The target was a STAS domain-containing protein from an unclassified Cyanobium.

Target sequence: MASSAIDIRTSMAAVDGLLVVSLPGELSDAVLNRIVADVTQRVTEDGIRGVILNLSTVTLLDLAEFQVLRHLVQTNEVLGVPTVLMGIRPGIAAYLCQMPITIDDLIFRVDMASALEACDG

Starting minibinder: SLTREEVIERLRKAFARFGKKFPNADLTPESLDDKLKKISKKIEKNELAYLVAYGFLERIENALDKGASGSVIADLIRKLAKSVIFKVPDDR

Backbone model:
Amino acid sequence: MASSAIDIRTSMAAVDGLLVVSLPGELSDAVLNRIVADVTQRVTEDGIRGVILNLSTVTLLDLAEFQVLRHLVQTNEVLGVPTVLMGIRPGIAAYLCQMPITIDDLIFRVDMASALEACDG
Amino acid sequence: SLTREEVIERLRKAFARFGKKFPNADLTPESLDDKLKKISKKIEKNELAYLVAYGFLERIENALDKGASGSVIADLIRKLAKSVIFKVPDDR
Repeated sequence: MASSAIDIRTSMAAVDGLLVVSLPGELSDAVLNRIVADVTQRVTEDGIRGVILNLSTVTLLDLAEFQVLRHLVQTNEVLGVPTVLMGIRPGIAAYLCQMPITIDDLIFRVDMASALEACDG
Repeated sequence: SLTREEVIERLRKAFARFGKKFPNADLTPESLDDKLKKISKKIEKNELAYLVAYGFLERIENALDKGASGSVIADLIRKLAKSVIFKVPDDR
């Protein structure tokens, strides 16, 4: 068994060059660091033209965790790989908007259809 | 979960409940009607604005239902307006 099989709630699947990353409901530093490493490795390989980070199951997201995801988005964008945040819960969105952070450079979408559209544009 | 139209309608109702219960509340710089108009316009055009407004709607409704003070709810309404109108970017 590969070491990543221990955390089976985090999955990545590529469809038509779009990497869909499903995050688990609760994040830890270890889980988040693994997600960042796995996505970064995959986007530096051939065949990925965009990333969709599916946050629909994430029930808790603090500012430090969000900043890690933000950094991942920024890194992918530098590599020419647009990255969309999908399905963030309304309560978390309201929380983040009250924080002293910028969100101007991020793409948020509510569902897969709109997230796919954002990756094509 | 609520559609954009449902969030707007429930915000309108929540603002009406607040205005009736606390007619002298300070919502400077803008009236409730002006805030609602701007928020609604942004929700219709922007997915993040919709999500943020939905999150604040839940807090405002809960505060109204639990009998929170007018100053607490006014603060939530001001934060909602600031977040949706000014903090959320127009193009995304």

All structures and outcomes here were computed, and none was checked by experiment.

## Step 1: V52T and F56W

In the binder's third helix, Val52 rested against target Ala93 and Cys97, and Phe56 against Ala94 and Gln98. With both substitutions, the modelled interface deteriorated sharply. Trp56 kept the same partners, but Thr52 lost Ala93. A hydroxyl may have suited this nonpolar patch poorly, although the bulkier ring could also have been responsible.

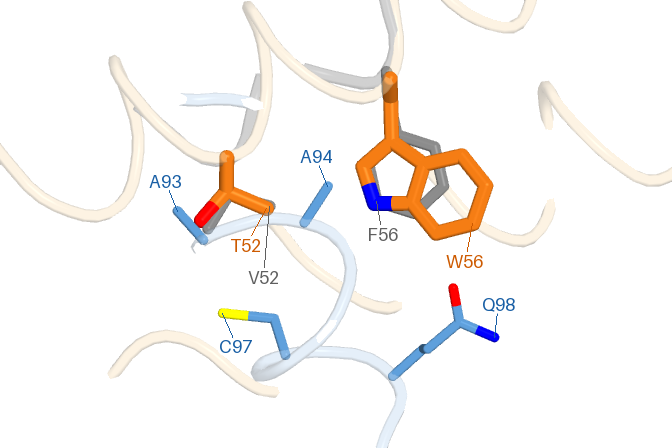
V52T and F56W beside target Ala93, Ala94, Cys97 and Gln98, with old side chains gray, new ones orange and target residues blue. Dashes in these pictures mark polar contacts in a single prediction; some don't hold up in repeat predictions, and the text doesn't count them.

## Step 2: V88A and R92K

In the binder's terminal loop, Val88 grazed target Cys97, while Arg92 touched Ile107 and hydrogen-bonded through its backbone to Arg109. The pair was predicted to be very damaging. Ala88 made no lasting contact, and Lys92 shifted to bond with the target's Asp104 backbone, perhaps loosening the loop's hold.

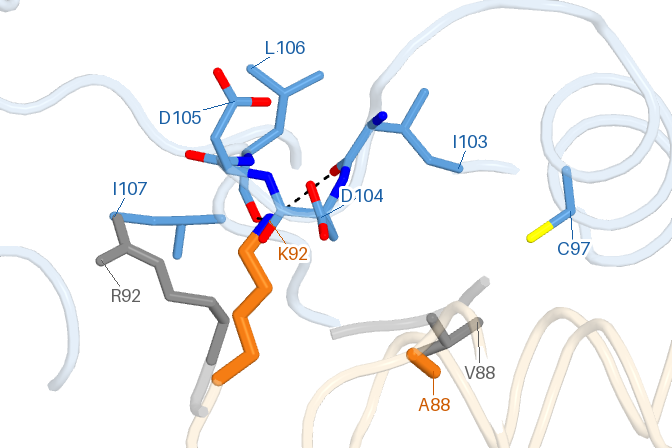
V88A and R92K with target Cys97, Asp104 and Ile107.

## Step 3: V52L and R92K

The same lysine substitution was combined with leucine in place of Val52, the neighbor of target Ala93 and Cys97. Predicted binding fell steeply. The binder could not be placed reliably, so no contacts were available to apportion the loss.

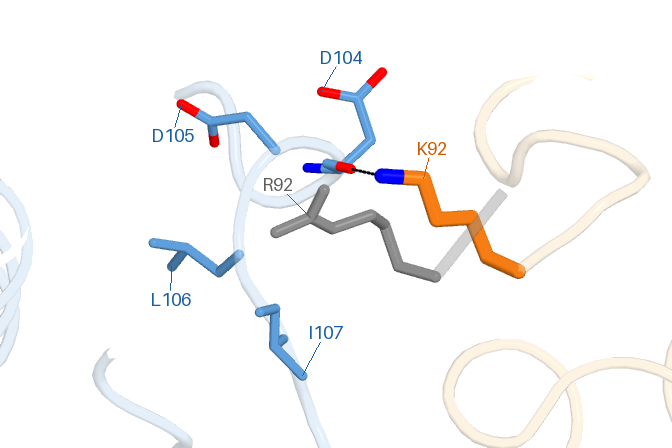
R92K near target Asp104 through Ile107.

## Step 4: R59I

Arg59, on the binder's third helix, hydrogen-bonded to target Gln98. Isoleucine was predicted to diminish binding. It only brushed Gln98, and its short, nonpolar side chain could not replace the bond, which probably explained the cost.

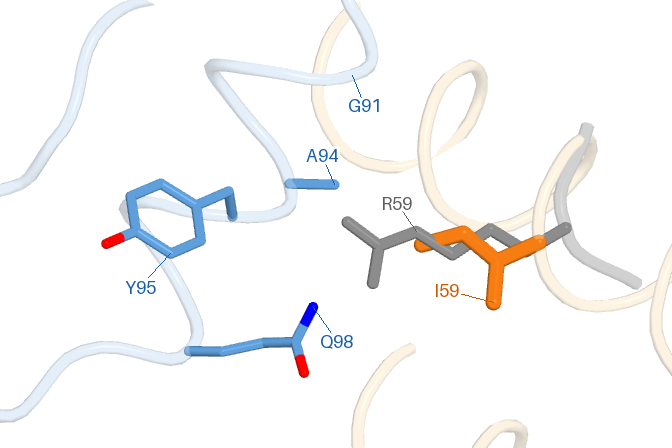
R59I with target Gly91, Ala94, Tyr95 and Gln98.

## Step 5: E47Y and K87H

Binder Glu47 lay against target Arg109 and Val110 and bonded to the Val110 backbone. Lys87, on the fourth helix, touched target Cys97 and bonded to the backbones of Met99 and Ile101. Replacing both was predicted to be severely damaging. No dependable pose emerged, possibly because polar anchors on two helices were altered together.

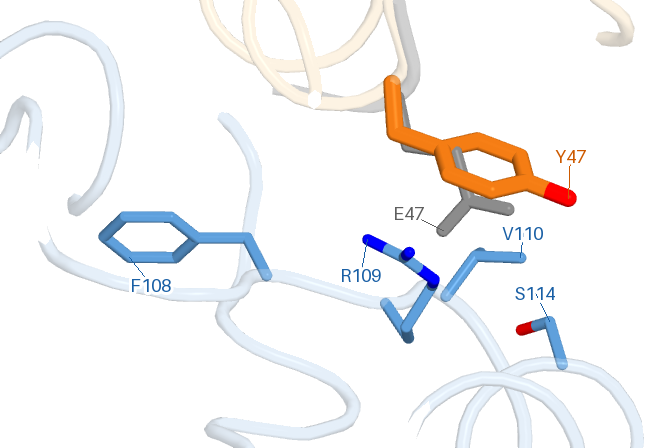
E47Y with target Phe108, Arg109, Val110 and Ser114.

## Step 6: E47R

This substitution reversed the charge of binder Glu47, next to target Arg109 and Val110. The modelled interface deteriorated greatly. Arg47 sat close to the equally positive Arg109, suggesting repulsion, and lost the Val110 bond. Binder Lys87 also lost its bond to target Ile101.

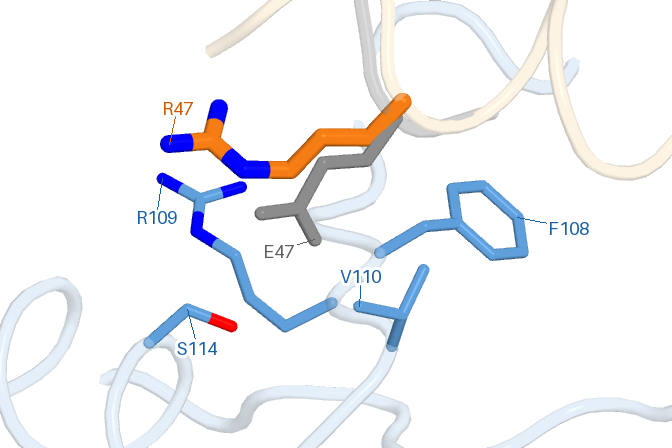
E47R beside target Arg109 and Val110.

## Step 7: A16K and E47N

Ala16, on the binder's first helix, had no stable contact with the target, whereas Glu47 engaged Arg109 and Val110. The combination was predicted to be advantageous and became the incumbent.

Lys16 stayed clear of the target, and Asn47 touched Arg109 without the Val110 bond. Binder Val52 gained target Ala94 and binder Arg92 formed a salt bridge with target Glu77, though Lys87 lost its Ile101 bond. A shorter residue at 47 may have let the binder settle differently, but neither substitution was tested alone.

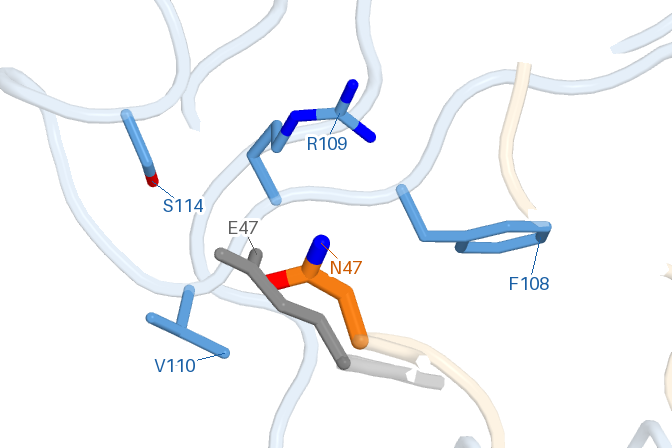
E47N with target Phe108, Arg109, Val110 and Ser114.

## Step 8: Y54W and K82E

Binder Tyr54 leaned on target Pro90, while Lys82, on the fourth helix, had no regular partner across the interface. The modelled interface improved, and both substitutions were carried forward. Trp54 still met Pro90, and Glu82 remained out of contact. Aromatic faces stack well on proline, so the broader indole may have helped, although the charge reversal could also have contributed.

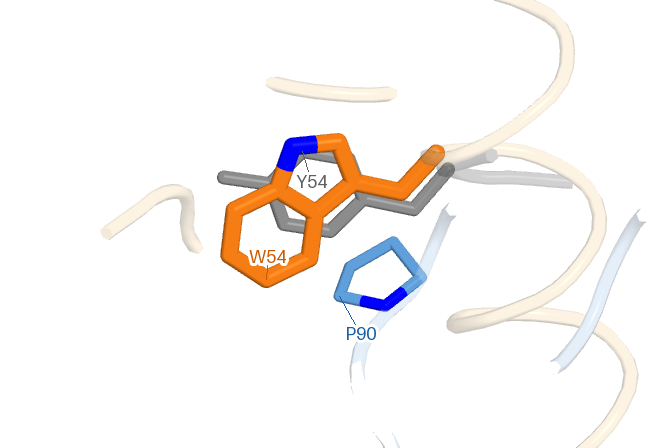
Y54W against target Pro90.

## Step 9: K79D and R92Y

Binder Lys79 skimmed target Gln98. In the incumbent, Arg92 paired with target Glu77, touched Asp105 and Ile107, and made hydrogen bonds to Asp105 and Arg109. These substitutions were predicted to diminish binding greatly. Asp79 gained a bond to Gln98, but Tyr92 retained only Ile107, so the lost polar network plausibly outweighed the gain.

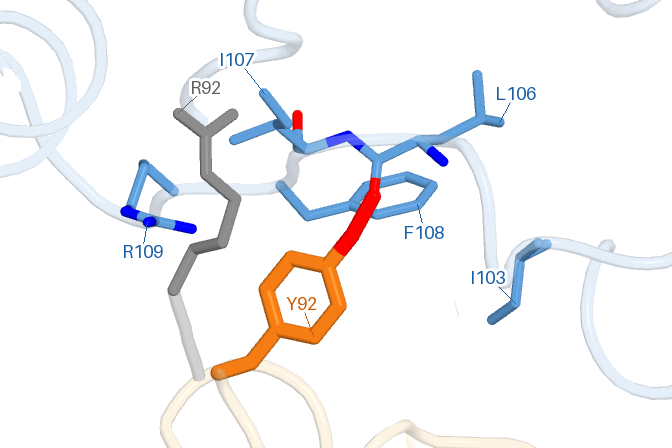
R92Y near target Leu106, Ile107 and Arg109, with the old binder laid onto the new pose.

## Step 10: D91Y

Asp91, in the binder's terminal loop, made only glancing contact with target Arg109. Tyrosine there was predicted to be highly damaging. It found no stable partner, binder Pro89 lost target Ile103, and Arg92 lost its links to Glu77 and the Asp105 backbone. The aspartate may have helped position the loop, or offered useful negative charge near Arg109.

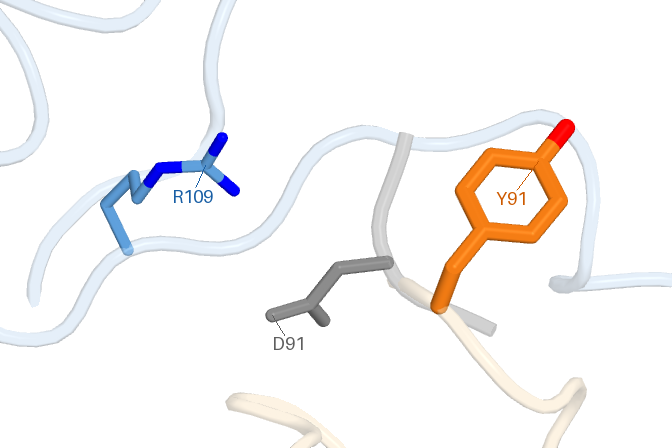
D91Y near target Arg109.

## Step 11: N47D

In the incumbent, Asn47 lay against target Arg109 and Val110. Aspartate was predicted to boost binding, and this design became the incumbent.

Asp47 restored the Val110 backbone bond, while binder Lys87 regained its bond to target Ile101 and touched Ile103. Binder Val52 gave up Ala94, and Arg92 gave up Glu77 and its packing against Asp105. Since asparagine and aspartate are nearly the same size, the gain probably came from a carboxylate accepting the backbone hydrogen bond beside a positive residue.

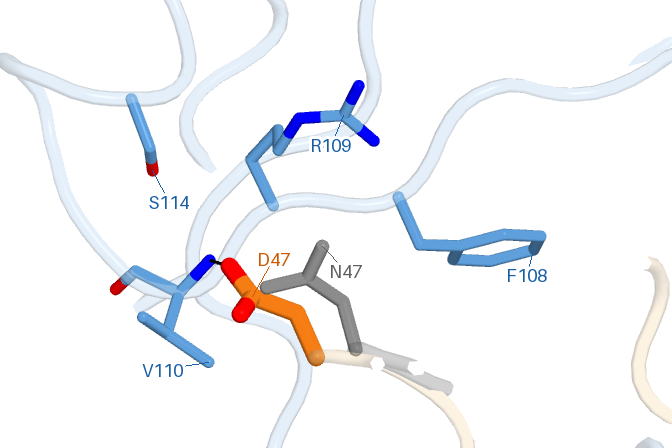
N47D beside target Arg109 and Val110.

## Step 12: L51F

Leu51, on the binder's third helix, nestled among target Ile88, Pro90 and Val110. With phenylalanine, the modelled interface deteriorated. The ring kept those partners and reached Gly87, but binder Lys87 lost target Ile103. A rigid aromatic group may have been too bulky here.

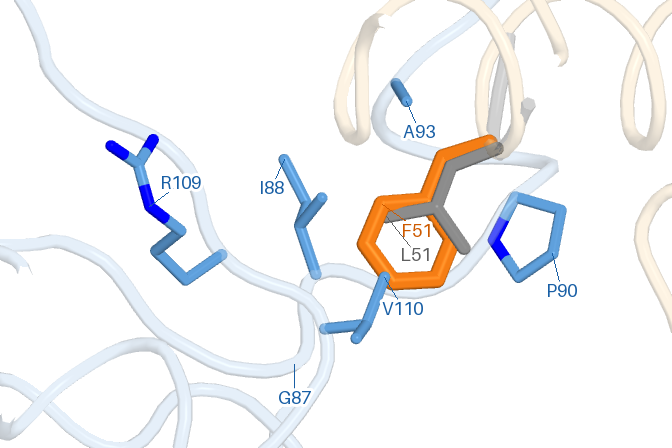
L51F among target Gly87, Ile88, Pro90 and Val110.

## Step 13: L48K

Binder Leu48 rested against target Phe108. Lysine was predicted to be tolerated, with no clear gain, so the incumbent stayed. Lys48 kept Phe108 and bonded to the backbones of target Ile103 and Leu106, and binder Asp47 gained a bond to Ser114. Binder Lys87, however, lost Cys97, Met99 and Ile101, so the gains and losses seemed to cancel.

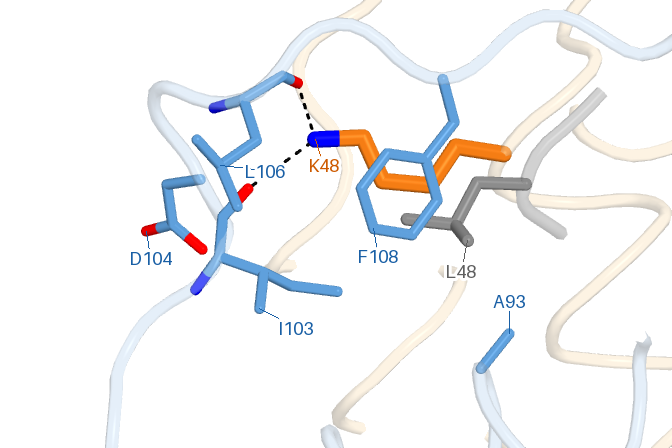
L48K with target Ile103, Leu106 and Phe108.

## Step 14: D47F and L51N

Binder Asp47 held the target's Val110 backbone beside Arg109, and Leu51 sat among Ile88, Pro90 and Val110. The predicted damage from replacing both was large. No credible placement was found, perhaps because a polar site received a hydrophobic ring while a hydrophobic site received an amide.

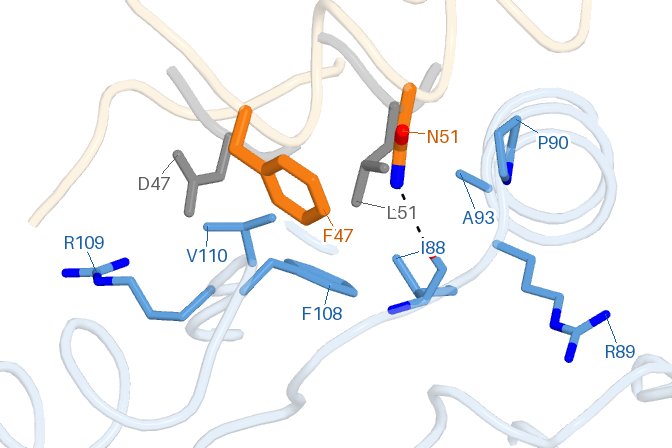
D47F and L51N near target Ile88, Pro90, Arg109 and Val110.

## Step 15: V52I and R59Y

Binder Val52 contacted target Ala93 and Cys97, while Arg59 now only skirted Gly91, Ala94, Tyr95 and Gln98. The pair was predicted to diminish binding. Ile52 kept valine's partners, and Tyr59 touched Ala94 and bonded to the Gly91 backbone. Binder Lys87 again lost Cys97, Met99 and Ile101, suggesting a shift that the new contacts did not repay.

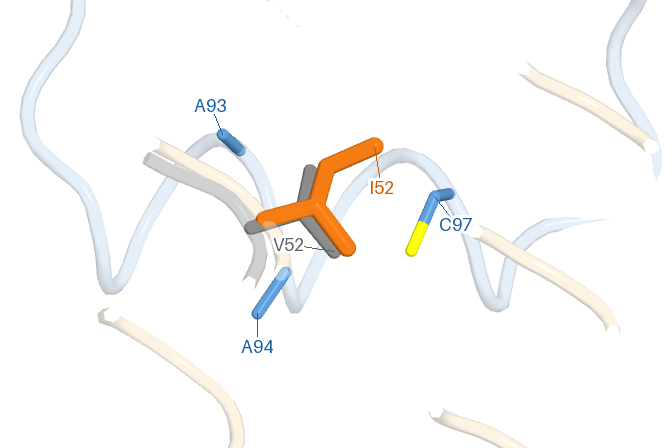
V52I beside target Ala93, Ala94 and Cys97.

## Step 16: P89Y and R92E

In the binder's loop, Pro89 touched target Ile103 and Asp104, and Arg92 touched Ile107. The modelled interface deteriorated when both were replaced. Tyr89 kept only Asp104, and Glu92 disengaged. Losing proline's rigidity, or bringing negative charge near target Asp104 and Asp105, could each have been responsible.

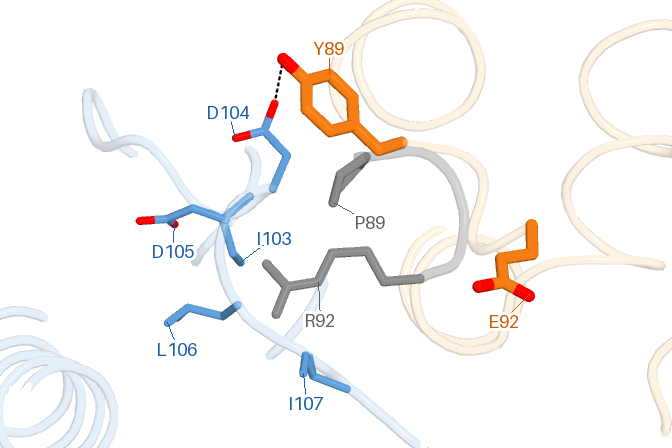
P89Y and R92E with target Ile103, Asp104, Asp105 and Ile107.

## Step 17: L51M

Methionine replaced binder Leu51 among target Ile88, Pro90 and Val110. Predicted binding was essentially unchanged, and the incumbent was retained. Met51 met the same partners, probably because a flexible hydrophobic chain could adapt where phenylalanine could not.

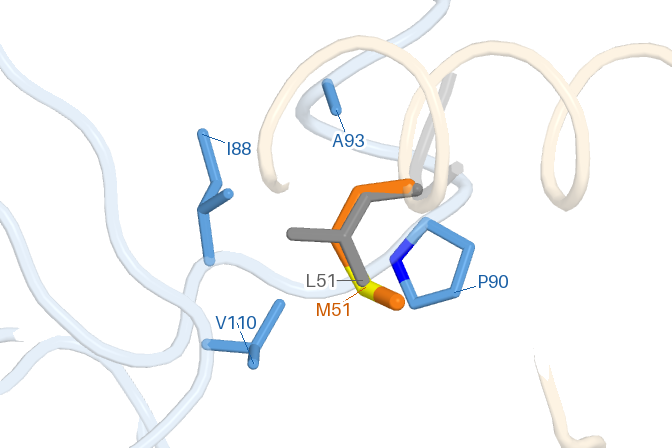
L51M among target Ile88, Pro90 and Val110.

## Step 18: D47Y and L51K

Binder Asp47 bonded to target Val110 beside Arg109, and Leu51 covered the adjoining Ile88 and Pro90. This pair was predicted to be severely damaging. The binder's position became uncertain, plausibly because the carboxylate was gone and a charge had entered a nonpolar site.

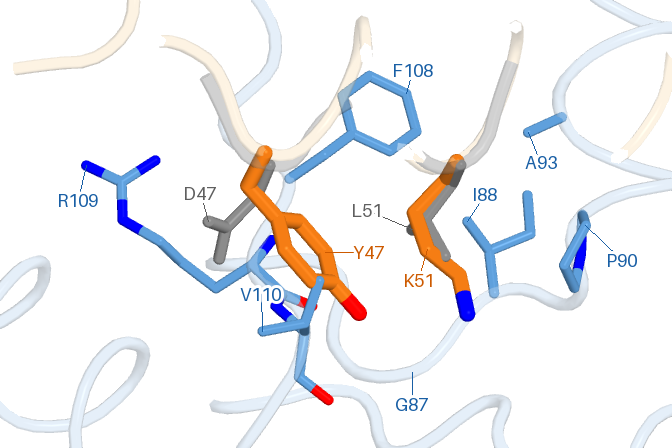
D47Y and L51K near target Ile88, Pro90, Arg109 and Val110, with the variant laid onto the earlier design's pose.

## The resulting design

The best design came from step 11 and carried A16K, E47D, Y54W and K82E. Its interface was modelled with confidence, and its predicted binding was far better than that of the starting design.

Final sequence: SLTREEVIERLRKAFKRFGKKFPNADLTPESLDDKLKKISKKIEKNDLAYLVAWGFLERIENALDKGASGSVIADLIRKLAESVIFKVPDDR

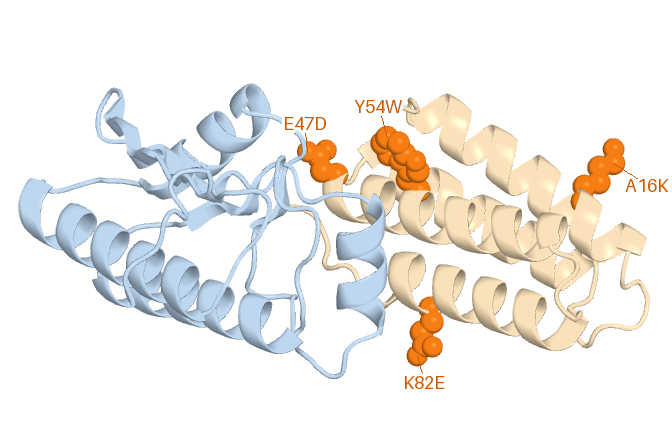
The final complex, with the target pale blue, the binder pale orange and the side chains that differ from the start as orange spheres.

## What the target wanted

The predictions favored a short acidic residue at binder position 47, beside target Arg109 and bonded to the Val110 backbone. Arginine there was strongly disfavored, as was every pair that placed an aromatic ring there.

The rest of the third helix supplied mostly nonpolar surface. Position 51 suited leucine or methionine against target Ile88, Pro90 and Val110, but not phenylalanine. Binder Tyr50 covered Val110, Trp54 met Pro90, Val52 faced Ala93 and Cys97, and Phe56 faced Ala94 and Gln98. Position 48 accepted leucine or lysine against target Phe108, and position 59 did better with arginine than isoleucine.

On the fourth helix, binder Lys79 and Ser83 engaged target Gln98, and Lys87 bonded to the Met99 and Ile101 backbones. The predictions also favored preserving the binder's Pro89, Asp91 and Arg92, since every variant that altered this loop fared worse, although only D91Y was tested alone.